Student: What is the starting design, and how does it sit on its target, the tRNA threonylcarbamoyladenosine biosynthesis protein TsaE from Alkalispirochaeta?

The target is: MIITLQGDLGAGKSVFARALGRALGVEEPMPSPTFSLVHEYQGRLPLLHIDLYRLSGEDEFDLLGLEEAMEGAATLVEWPERAPRLLEEAAVRVTITIASQAPHPHDQIRTITIE

The starting nanobody is: QVQLVESGGGLVQAGGSLRLSCAASGAGVIILMMTWFRQAPGKEREFVAAVFLPAGITTYLPSVKGRFTISRDNAKNTVYLQMSSLKPEDTAVYYCGGLFTLLDGDDPARPYWGQGTQVTVSS

Modelled complex:
């Protein structure tokens, strides 16, 4: 199962990813992957957390050879725009946007769209 | 400047083993993943194995899974491909590749490739 997660930096994607991990029974910490493409966690089934922010396009995604690892896992993909075929293959597309115009981040409202 | 240098190729009989090495060098870079591809004459490049850093997650082409093992030496930025139970169809030029980014963190990752090392498996 492929779940795509779109949203700007700071929109709350990491909070969503940790909530998904907890719902799947992941107990280990889920850090933000600044210089990591892939993290793997074990819940009720494997969870692959993939961050494509640093890729420039689909050709680099094809180098990763992740297809087999994804077959048996719930796969959460951040910045799926960098590999558009993943958006076409996704079972669930999640978009998080900041809907509030408040000047302070703690007052901002996020909109979560699930397709 | 990132450079990838493969070594360890050669001629081996079917059923034999080889260990390929790929040494990565370059100042001020972070290695996101390293990969092995191969290309037989008249065929397109084929993914063989990858390792993702820092966690060390590995992936394999199905036809080599169980026979090949990708591993890394964290201290030396070197990735290995241990090939066992070699078959004539494993004959190819093996390329080390990887995705690297600069420490400043804002640049897109860039692919780099070595020049390749020949593996020939005789029947």

Tutor: All structures and effects here come from computation, not from experiment. Numbering is sequential along each chain, with no antibody scheme.

The nanobody covers a largely hydrophobic patch. In CDR1, I30, L32 and M33 lie against target F35, L37, R54 and L64. In CDR2, F52 and I57 cover target L37 to H39, with F52 also reaching L64 and L66. CDR3 makes backbone hydrogen bonds to target R54 and rests L99 on target E60 and L63. Framework residues F37 and W113 also meet target L63.

Student: What does the mutant L102V/G105R do?

Tutor: It is predicted to weaken binding. In CDR3, L102 has no stable target contact, while the G105 backbone hydrogen-bonds to target R54. An arginine there might repel R54, but the mutant has no reliable pose and the two swaps cannot be separated. The start remains the working design.

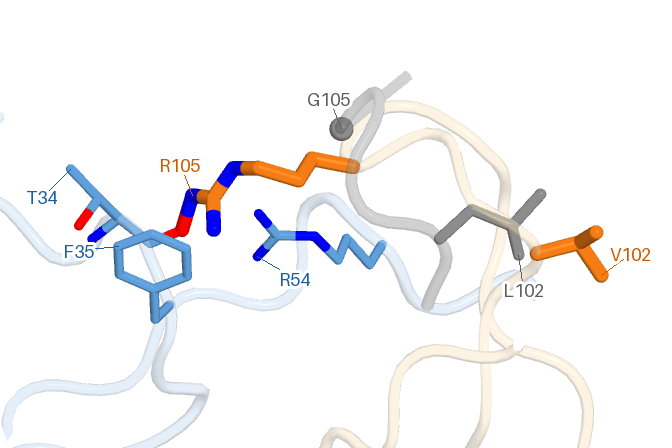
L102V/G105R near target T34, F35 and R54, with old side chains gray, new ones orange and target residues blue. Throughout, dashed lines are the polar contacts of just the one model drawn; only those that persist from model to model count as bonds in the text.

Student: And G105I alone?

Tutor: This is expected to be a weaker binder. The nanobody adopts a different pose, where I105 has no lasting contact and its bond to target R54 is gone. The loop may need glycine's small size or flexibility.

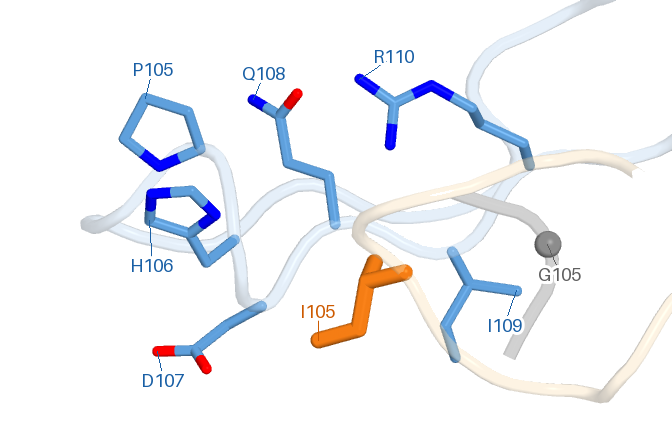
G105I, with the old binder laid onto the new pose, near target P105 to R110.

Student: What about T35L in CDR1?

Tutor: By the model, it is much less likely to bind. Binder T35 only grazes target L63, and with leucine no dependable pose emerges. There may be too little room for a larger side chain.

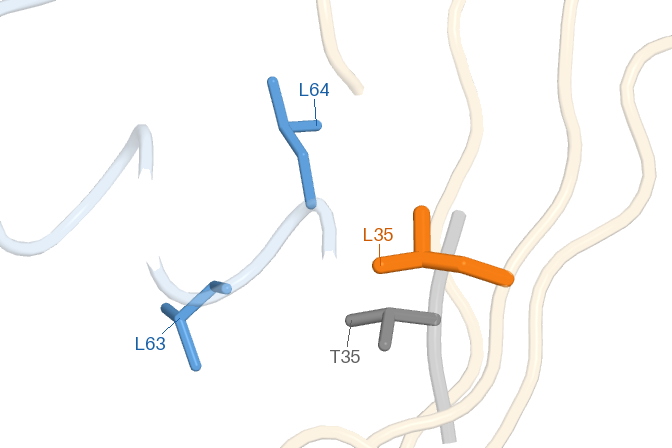
T35L beside target L63 and L64.

Student: How does L32I fare?

Tutor: It is predicted to weaken binding greatly. Binder L32 nestles against target F35, L37 and R54, whereas the mutant cannot be placed with confidence. Isoleucine is equally large and greasy but branches nearer the backbone, so shape probably matters.

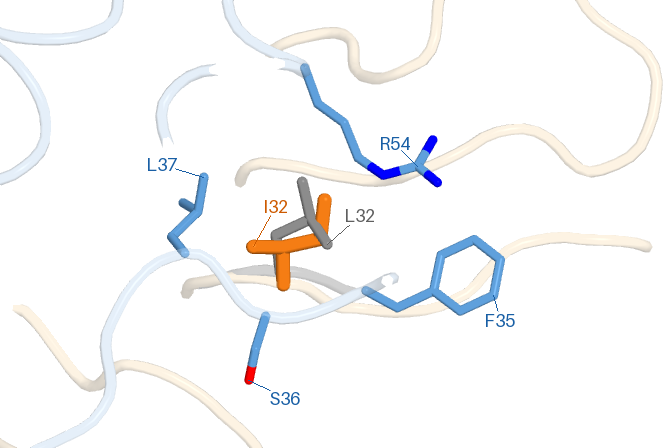
L32I laid onto the earlier design's pose, with target F35, S36, L37 and R54.

Student: What happens with I57K in CDR2?

Tutor: A much weaker binder is expected. Binder I57 lies on target strand residues V38 and H39, and the lysine mutant finds no convincing pose. A charge plausibly suits the surface around that valine poorly.

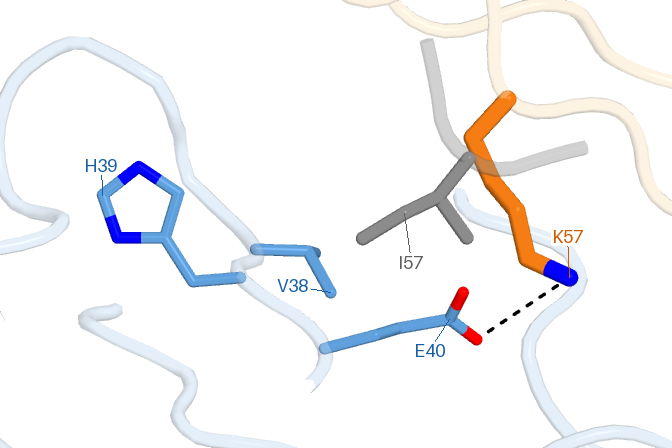
I57K beside target V38, H39 and E40.

Student: And L32T?

Tutor: The model makes it far less likely to bind, and its placement is uncertain. Threonine offers less nonpolar surface to target F35 and L37, and shares isoleucine's early branch, which again suggests that leucine's shape counts.

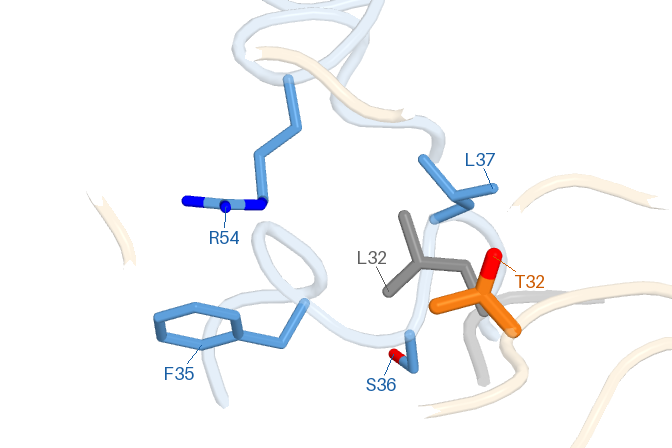
L32T with target F35, S36, L37 and R54.

Student: What about L32K/L99M?

Tutor: Binding is predicted to weaken. These swaps replace both the leucine on target F35 and L37 and the CDR3 leucine on target E60 and L63. With no trustworthy pose, contacts cannot explain why the drop is smaller than for L32I or L32T.

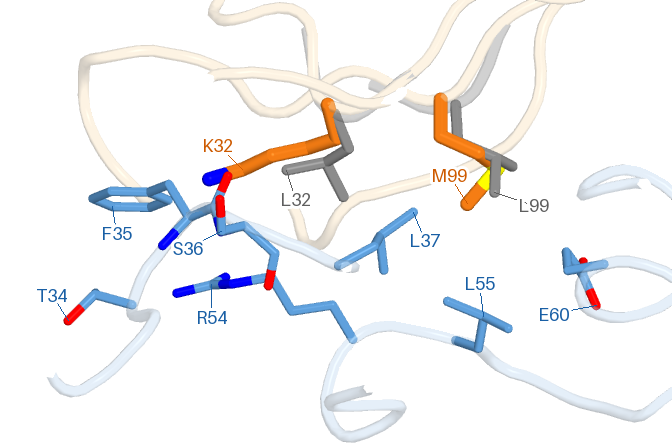
L32K/L99M laid onto the earlier design's pose, near target F35, L37, R54, L55 and E60.

Student: What does T101E do in CDR3?

Tutor: It is expected to make a far weaker binder. Binder T101 leans on target F35, and the mutant has no settled pose. A carboxylate may be unwelcome beside that aromatic ring, even with target R54 nearby.

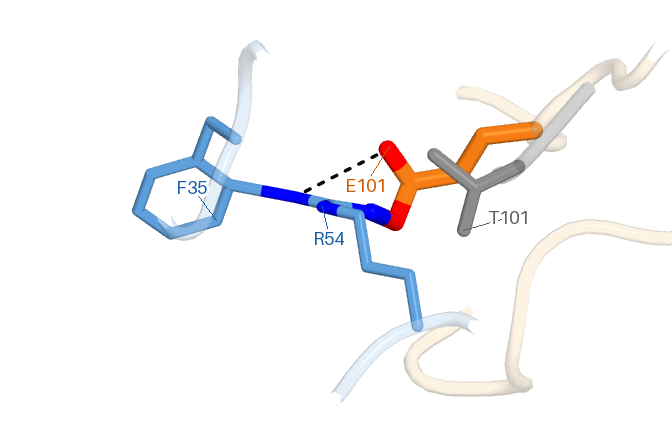
T101E near target F35 and R54.

Student: And L102F/G105Y?

Tutor: This mutant is much less likely to bind, by the model. It puts rings at one position with no steady contact and another whose backbone bonds to target R54, and no clear pose results. That fits a preference for glycine at binder position 105, though L102F may contribute.

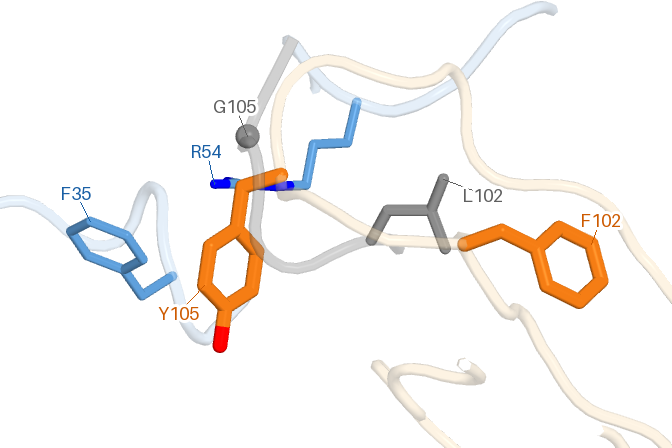
L102F/G105Y near target F35 and R54.

Student: How about I57F/P111A?

Tutor: It is predicted to strengthen binding greatly. Where binder I57 meets target V38 and H39, F57 keeps V38, leaves H39 and reaches E40, L48 and A69. The broad ring seems to bridge the target's strands and a neighboring helix. In CDR3, P111 brushes target E60 and L63, and A111 brushes only L63. The contacts point toward F57, but neither swap is tested alone. Both enter the working design.

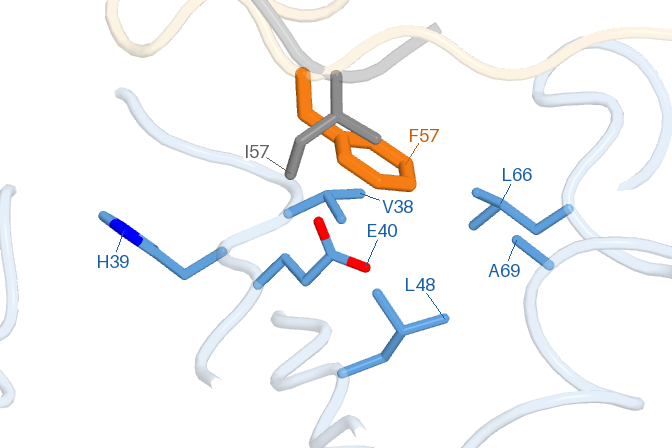
I57F among target V38, H39, E40, L48, L66 and A69.

Student: What does P54D do on that background?

Tutor: It is expected to give a stronger binder. Both proline and aspartate at this CDR2 position rest against target S36, and the gains appear elsewhere. Binder T35 hydrogen-bonds to the backbone of target L63, binder F57 reaches target L66, and binder L99 meets target L55. Removing proline's constraint may let the nanobody settle more closely. The working design now carries P54D/I57F/P111A.

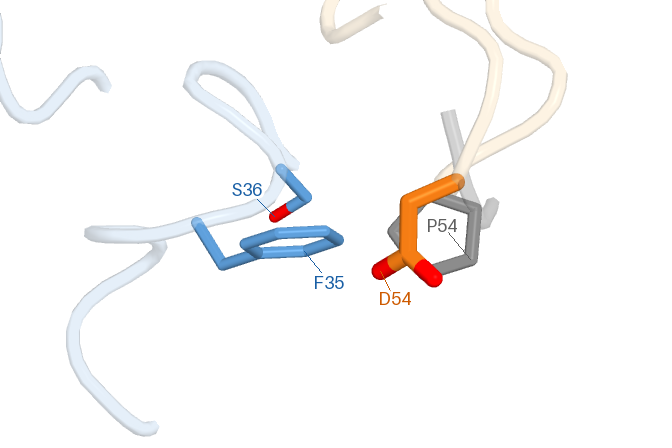
P54D beside target F35 and S36.

Student: What about L99S?

Tutor: It is predicted to weaken binding sharply. Binder L99 now sits against target L55 and E60, and the serine mutant lacks a reliable pose. A small polar side chain probably leaves that space unfilled.

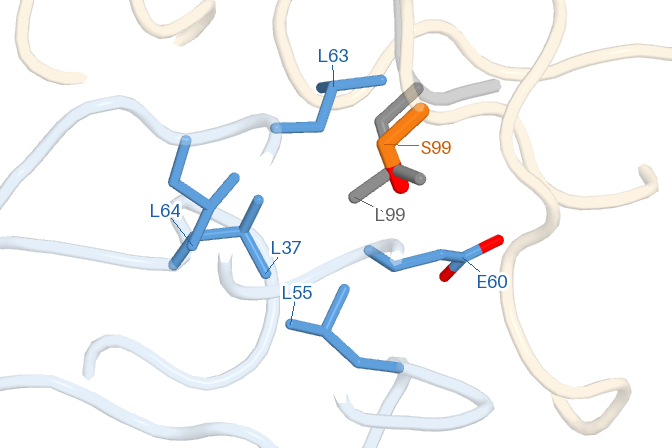
L99S with target L37, L55, E60, L63 and L64.

Student: And D54M/T59Y, both in CDR2?

Tutor: The mutant is far less likely to bind than the working design, by the model. M54 touches target F35 as well as S36, and Y59 presses on target G65, L66 and A69, which T59 only skims. However, binder T35 loses its hydrogen bond, and binder F57 and A109 lose their packing against target L66 and R54, respectively. Added bulk may gain local contact while unseating the rest.

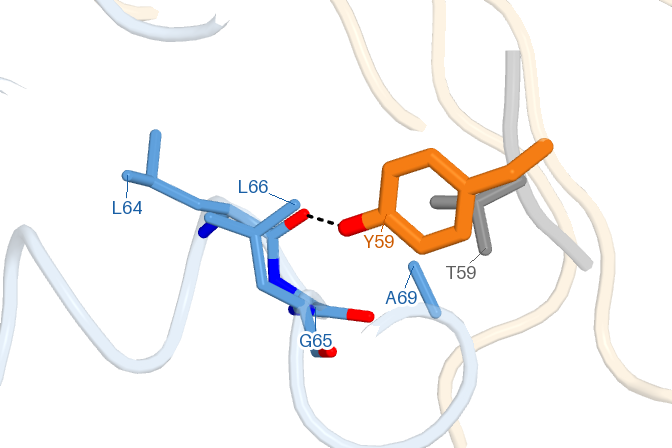
T59Y beside target L64, G65, L66 and A69.

Student: How does M33A/P108L do?

Tutor: Predicted binding is about unchanged. Binder M33 lies against target L63 and L64, while A33 only grazes L37 and L64. In CDR3, L108 keeps proline's contact with target S56 and adds R54. Elsewhere, the backbones of binder A109 and A111 gain hydrogen bonds to target S56 and E60, but losses include the bond that binder T101 makes to target R54 in the working design. The changes may cancel, and neither swap is kept.

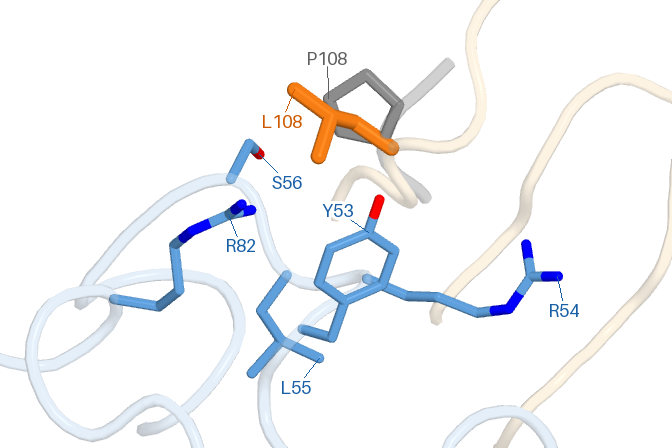
P108L near target Y53, R54, L55, S56 and R82.

Student: What does F52E do?

Tutor: It is expected to make a much weaker binder. Binder F52 covers target L37, V38, L64 and L66. Glutamate instead touches target S36 and hydrogen-bonds to the L37 backbone, and binder T101 loses its bond to target R54. New polar contacts apparently cannot replace a ring on that hydrophobic cluster.

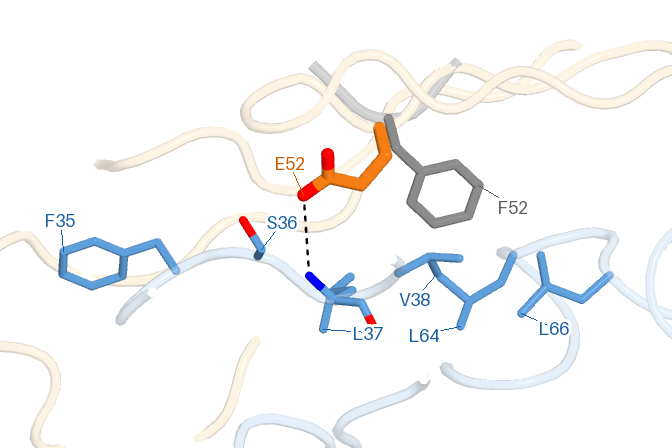
F52E with target S36, L37, V38, L64 and L66.

Student: And F52W/L99K?

Tutor: This is predicted to weaken binding greatly, and no credible pose emerges. Tryptophan may be too large for the site of binder F52, and lysine may suit target L55 poorly despite nearby E60. Either swap could be responsible.

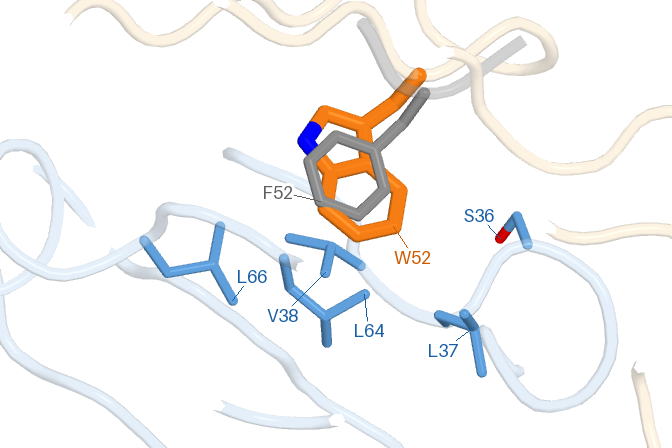
F52W with target S36, L37, V38, L64 and L66.

Student: Which design is best overall?

Tutor: The one carrying P54D/I57F/P111A, which has a confidently modelled interface and is expected to be a far stronger binder than the start.

Its sequence is: QVQLVESGGGLVQAGGSLRLSCAASGAGVIILMMTWFRQAPGKEREFVAAVFLDAGFTTYLPSVKGRFTISRDNAKNTVYLQMSSLKPEDTAVYYCGGLFTLLDGDDPARAYWGQGTQVTVSS

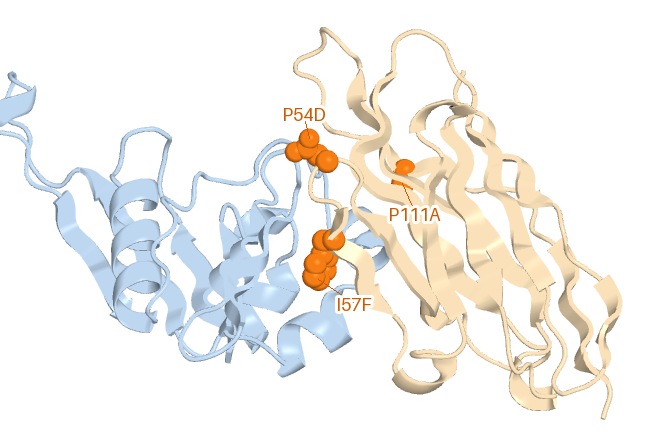
The whole final complex, with the target pale blue, the binder pale orange and side chains that differ from the start as orange spheres.

Student: So what does this target want from a binder?

Tutor: The predictions favor closely fitted hydrophobic side chains. Binder F52 covers target L37, V38, L64 and L66, and binder F57, introduced alongside A111, extends that cover to L48 and A69. Leucine is favored at binder position 32, against target F35 and L37, and at 99, against target L55 and E60. Around this core, the binder's small T35 bonds to the target L63 backbone, its T101 and A109 backbone bond to target R54, and aspartate is preferred to proline at its position 54.

On the binder, the predictions argue against putting charges on the hydrophobic contacts, branching early at 32, enlarging T35, shrinking L99 or replacing G105. They also caution against adding bulk at 54 and 59 together, where new local contacts come with losses across the interface.